User: The target is a disulfide oxidoreductase from Paraliobacillus: MVNLTVYGAGEICPSCVNAPSSKETYEWLQAAVSRKFPNYNQIQFMYVDIFQQANNKQNQQWINKIKEEELFYPVIVVDNEFISEGNPRIKTIYQVLEQKIDADA

The starting binder is a nanobody: QVQLQESGGGLVQPGGSLRLSCTASESILSLNQMGWYRQISGKERELVARIAIRKGRTDYSDSVKGRFTITRDNTKNTVYLQMNSLKRGDTAVYYCNAMPIRGRRARHIWGQGTQVTVSS

Co-folded model of the target and the binder:
């Protein structure tokens, strides 16, 4: 089981047309990863909004780093390991997932 | 309600420079970050640059790295975008953006936009 979590900010602004959101980034990433690894079905995807109260210590830790300006949302974490902040680097994410999938085997 | 006002857009030749300003109606210390997005005609808005208000960390899109610089002046509630070595592909409406840190329903705050046109 590989856990991929995206920590993001905000809902879509009602007065902003065509503005990308962290949620849209998450949905794009989920689709891209699923296409890249179609035969591996043990990736658990989760989106965490940094303005909701965290229900565990791990989520609160990442939320705090964003709120303390140590990291730029969206933040991507795989199995509690920091992978990416800001604009996702899809090739880096694929490389990490490949290593995790191989180790899980 | 924080409002953002951009200025500094205009017409410039390739290789030229412009400096954009975005002034917030309240102290920017209540915000997590401010930045600039742009909308090239017929495309979605894309990130250009953003700055973390308290710590000053910056983030740039690959297309502007080395050419654009974002800075802030917390005493004037203003962020600046210095745009150097402008290219025709930089022609767009540039929008100031902010994201507040507080509240249960965060939303992007946008300015009205300022046109930058790179043409000879």
């Amino acid at each position: 089981m590989v856990n991929l979590t995206v920590y993001g900010a905000g809902e879509i602004c009602p007065s902003c047309v065509n503005a990308p959101s962290s949620k849209e980034t998450y949905e794009w990433l989920q689709a891209a990863v699923s296409r890249k690894f179609p035969n591996y079905n043990q990736i658990q995807f989760m989106y965490v909004d940094i303005f909701q109260q965290a229900n565990n210590k791990q989520n609160q830790q990442w939320i705090n780093k964003i709120k303390e300006e140590e990291l730029f949302y969206p933040v991507i974490v795989v199995d509690n390991e920091f992978i990416s902040e800001g604009n996702p680097r899809i090739k880096t994410i694929y490389q990490v997932l490949e290593q995790k999938i191989d180790a899980d085997a | 309600q924080v409002q953002l006002q951009e200025s500094g857009g205009g017409l410039v030749q390739p290789g030229g420079s412009l400096r954009l300003s975005c002034t917030a109606s309240e102290s920017i210390l209540s915000l997590n970050q401010m930045g600039w997005y742009r909308q090239i005609s017929g495309k979605e808005r894309e990130l250009v640059a953003r700055i973390a208000i308290r710590k000053g960390r910056t983030d740039y899109s690959d297309s502007v790295k080395g050419r654009f610089t974002i800075t802030r002046d917390n005493t004037k509630n203003t962020v600046y975008l210095q745009m150097n070595s402008l290219k025709r592909g930089d022609t767009a409406v540039y929008y100031c953006n902010a994201m507040p840190i507080r509240g249960r329903r965060a939303r992007h705050i946008w300015g009205q936009g300022t046109q930058v046109t790179v043409s000879s």

Where do they meet?

Advisor: Mostly on target loops. The binder's CDR2 covers target F72 and the acidic E69, E70 and E85, while CDR3 meets target A9, E11, F51 and Y73. Numbering is sequential along each chain, with no antibody scheme. All structures and outcomes here are predictions, with no measurements behind them.

User: Take the starting binder as the reference. Do A52P, I53L, R54Y and P100M together make the association less stable?

Advisor: Yes, it is predicted to be less stable. In the reference, binder A52 rests against target E69 and F72, and binder R54 forms a salt bridge with E69. The mutant cannot be placed reliably, and no single swap can be blamed.

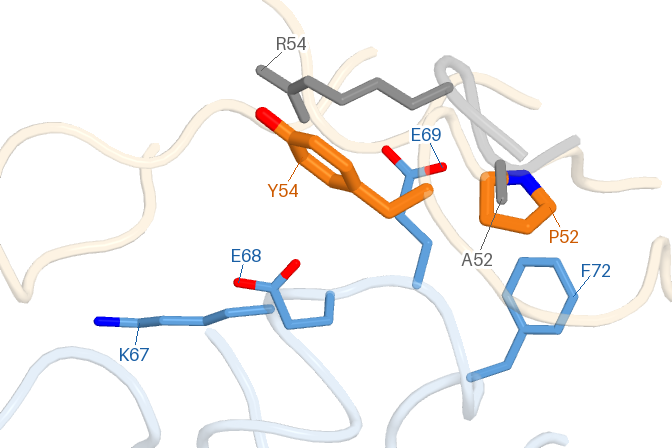
R54Y and A52P are laid onto the reference pose near target K67, E68, E69 and F72, with old side chains gray, new ones orange and target residues blue. In every panel, a dashed line is a polar contact in that particular model; only those that persist from model to model count as bonds in the text.

User: Does the mutant with only R54Y retain less affinity than the reference?

Advisor: Yes, it is predicted to retain less. Tyrosine cannot replace arginine's charge pairing with target E69, but no dependable pose emerges to show whether that is the cause.

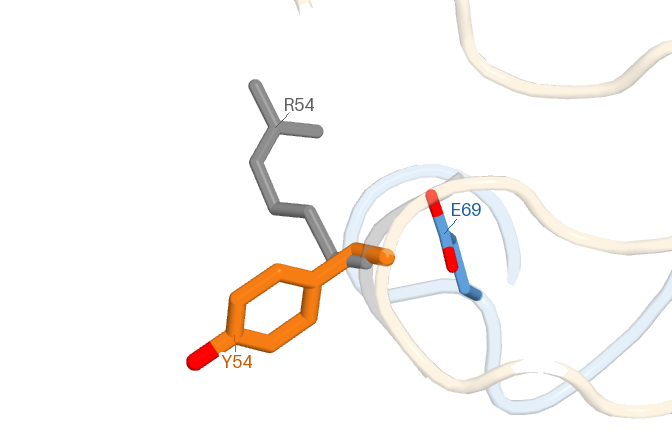
R54Y is shown beside target E69.

User: Does R104S reduce the binder's affinity?

Advisor: No, computed affinity seems steady, and the reference stays. Either side chain at this CDR3 position only grazes target F51, so there is probably little to lose.

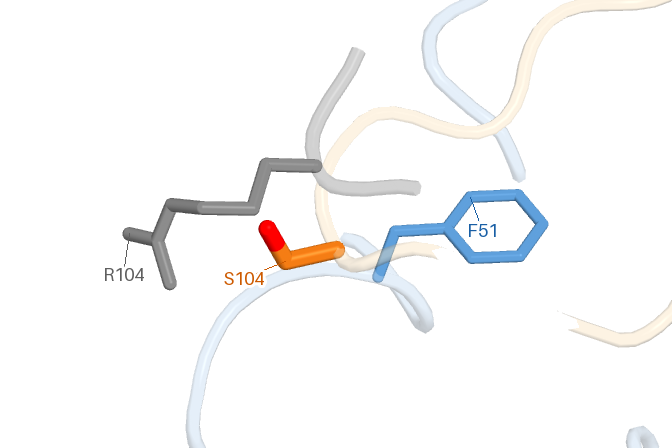
R104S is shown beside target F51.

User: Claim: the I101V, A106I mutant and the reference bind about equally. True or false?

Advisor: False; the mutant is predicted to bind worse. In CDR3, I101 only brushes target F51, while A106 lies against it and shares a backbone hydrogen bond with target E11. With no reliable mutant pose, the contacts leave the loss unexplained.

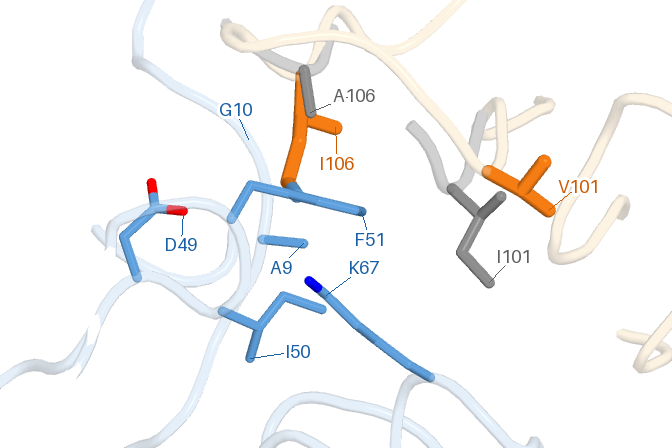
A106I and I101V are shown near target A9, G10 and F51.

User: Does I51Y undermine what the reference does well?

Advisor: Yes, it undermines predicted binding, and the pose becomes uncertain. Binder I51 hardly reaches target F72, so the larger ring may act indirectly by disturbing CDR2.

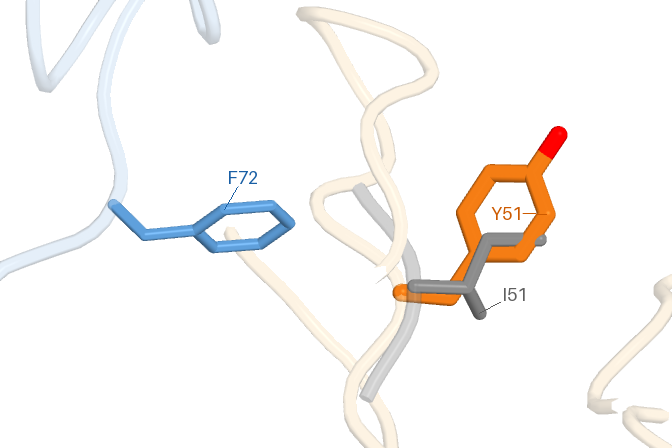
I51Y is laid onto the reference pose near target F72.

User: Is the binder worse after D59L and R104E?

Advisor: No, it is predicted to bind better, and both swaps enter the reference. In CDR2, L59 meets target F72 as aspartate did, and a nonpolar side chain plausibly suits that ring better. Binder 104 still only skims target F51. Elsewhere, binder H108 gains a hydrogen bond to target E11, and binder Q33 stops leaning on target Y73. Neither swap can take sole credit.

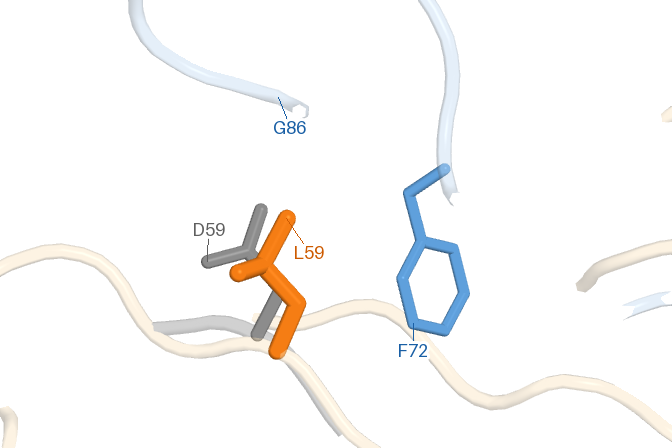
D59L is shown with target F72 and G86.

User: Does P100I make the association less stable?

Advisor: No, the modelled association becomes far more stable, and P100I joins the reference. The contacts do not explain it: proline grazes target F51, and isoleucine has no lasting target contact. Binder R57 gains packing against target E70, while binder R54 loses its hold on target E69, so that salt bridge seems dispensable here. Removing proline may let CDR3 take a better shape.

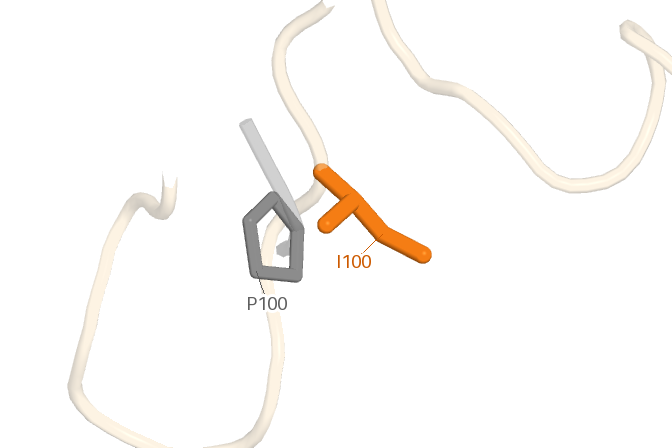
P100I is shown with no target residue near enough to draw.

User: Does the R57K, N97T mutant retain less affinity than the reference?

Advisor: Yes, far less by prediction. In CDR2, K57 keeps the salt bridge to target E85, the hydrogen bond to E70's backbone and the contact with F72, but no longer lies against E70. Arginine's broad, flat tip may fit better. However, binder 97, off the interface in both forms, could matter through the fold.

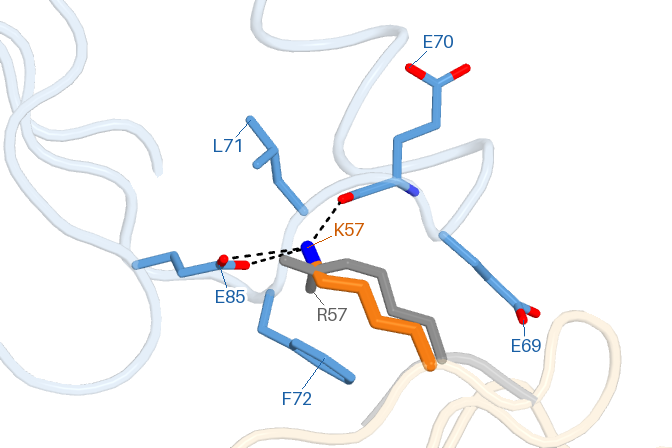
R57K is shown among target E69, E70, L71, F72 and E85.

User: Do L59G, R105Q, A106F and H108R reduce affinity?

Advisor: Yes, predicted affinity drops sharply, with no trustworthy pose. In the reference, binder L59 touches target F72 and E85, binder A106 touches target F51, and binder H108 meets target I12 and hydrogen-bonds to Y73. Both loops change at once, so the cause stays open.

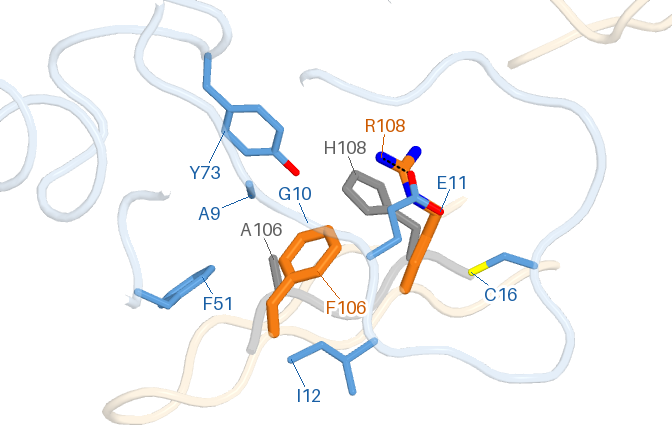
A106F and H108R are shown near target E11, I12, F51 and Y73.

User: Claim: the T58W mutant and the reference bind about equally. True or false?

Advisor: True, they are predicted to bind about equally, and the reference stays. Binder Q33 gains a hydrogen bond to target E69, but tryptophan, like threonine, scarcely reaches target F72, suggesting that this CDR2 side chain points away.

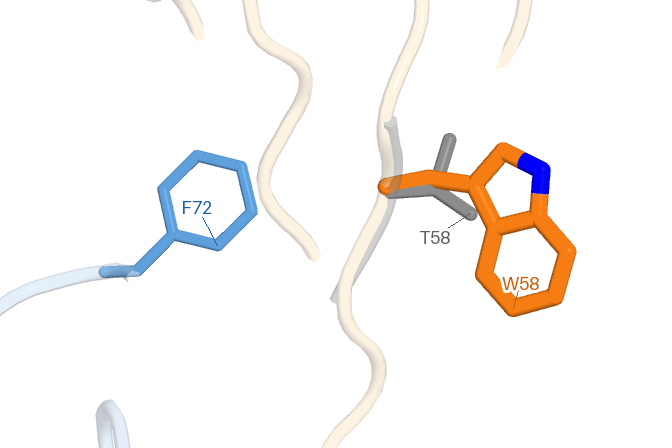
T58W is shown beside target F72.

User: Do L59D and E104A undermine what the reference does well?

Advisor: Yes, they greatly undermine predicted binding. Binder D59 keeps target F72 but loses E85, perhaps through repulsion between acids, while binder 104 remains marginal. The pose shifts, breaking contacts from binder R45, A52 and K55 to target A19, E69 and E68, respectively.

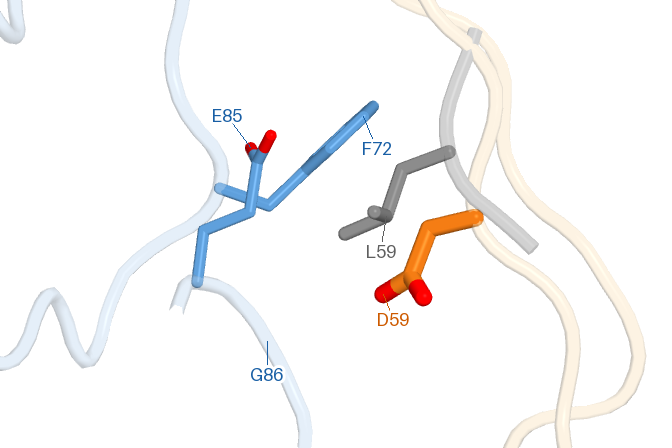
L59D is shown with target F72, E85 and G86.

User: Is the binder worse after L59M alone?

Advisor: Yes, it is expected to bind far worse. Methionine keeps target F72 but trades E85 for G86, and the pose shifts with the same losses. Being nonpolar is apparently not enough; leucine's branched shape may matter.

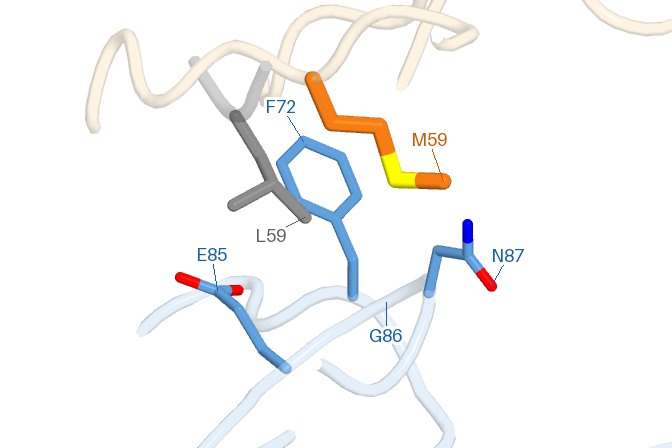
L59M is shown with target F72, E85, G86 and N87.

User: Does L59S make the association less stable?

Advisor: Yes, far less stable in the prediction. Small, polar serine touches target F72 but not E85, and the binder slips again. Serine and methionine are uncharged, so repulsion cannot be the common cause. More likely, leucine's fit against both target residues steadies the pose.

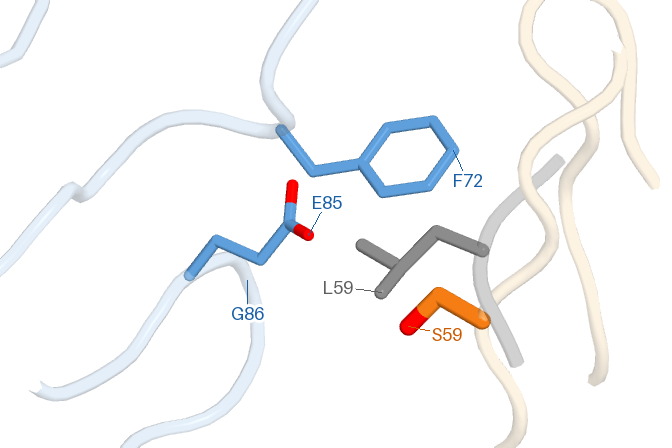
L59S is shown with target F72, E85 and G86.

User: Does the T58M, A106I mutant retain less affinity than the reference?

Advisor: Yes, it is computed to retain less. Binder 58 stays peripheral. Binder I106 keeps target F51 and adds A9, Y73 and a backbone hydrogen bond with I12. These added contacts do not explain the decline, though isoleucine may crowd the site.

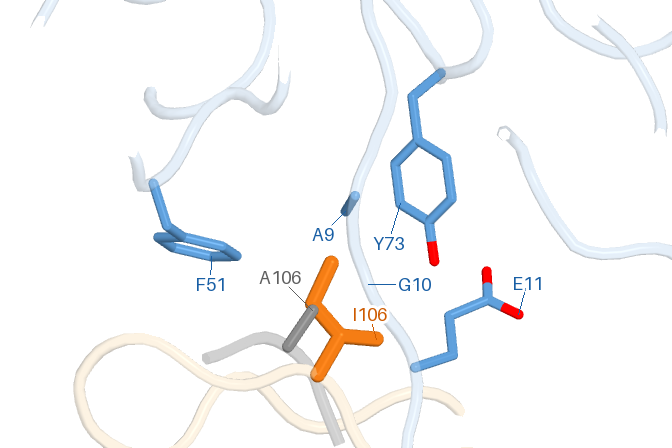
A106I is shown among target A9, G10, E11, F51 and Y73.

User: Do T58M, R102V, R105L and A106V reduce affinity?

Advisor: No, predicted affinity rises, and all four enter the reference. Two CDR3 arginines with little or no contact give way to nonpolar residues: V102 reaches target I12, and L105 covers target G10 and I12. Binder V106 extends from target F51 to A9, E11 and Y73, with backbone hydrogen bonds to G10 and I12. Binder M58 remains peripheral. Burying this largely nonpolar patch plausibly helps, but no swap is isolated.

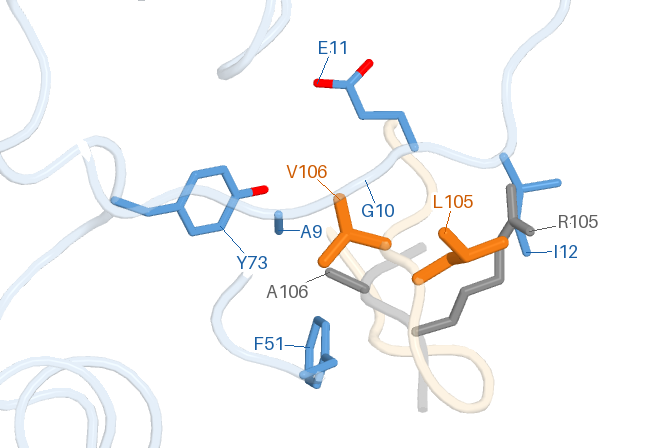
A106V and R105L are shown among target A9, G10, E11, I12, F51 and Y73.

User: Do K55R, V102D, L105D and R107I undermine what the reference does well?

Advisor: Yes, predicted binding suffers greatly, and the reference stays. Binder R55 keeps lysine's contacts with target E68 and E69, and binder 107 still only brushes target I12. Binder D102 loses target I12, and binder D105 loses target G10. Placing acids by a nonpolar patch and target E11 is a likely cost, though the swaps are not separated.

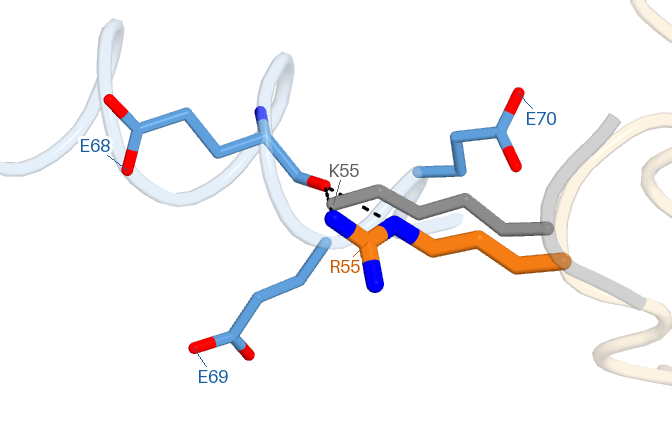
K55R is shown with target E68, E69 and E70.

User: Which design comes out best overall?

Advisor: The one carrying T58M, D59L, P100I, R102V, R104E, R105L and A106V. It has a confidently modelled interface and is predicted to bind far better than the start.

Its sequence is: QVQLQESGGGLVQPGGSLRLSCTASESILSLNQMGWYRQISGKERELVARIAIRKGRMLYSDSVKGRFTITRDNTKNTVYLQMNSLKRGDTAVYYCNAMIIVGELVRHIWGQGTQVTVSS

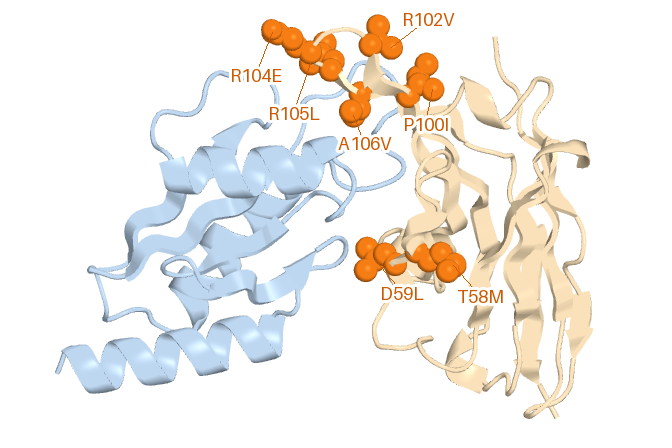
The whole complex is shown with the target pale blue, the binder pale orange and side chains that differ from the start as orange spheres.

User: What does this target want from a binder?

Advisor: The predictions favor a CDR2 that surrounds target F72 and offers positive side chains to the nearby acids. Binder R54 and K55 meet target E69, and binder R57 pairs with target E85. Leucine at binder 59 is the clearest preference, since methionine or serine alone costs a great deal.

In CDR3, they favor isoleucine over proline at 100, despite its lack of direct contact. As a group, V102, L105 and V106 suit the target's A9 to I12 loop, with V106 also reaching target F51 and Y73. Binder H108 hydrogen-bonds to target Y73, and framework D62 pairs with target R89.

They disfavor tyrosine at binder 51 or 54. With less certainty, because these come alongside other swaps, they also disfavor lysine at 57, acids at 102 and 105, and isoleucine or phenylalanine at 106. Binder 58 and 104 appear more tolerant. Extra contacts alone do not ensure better predicted binding.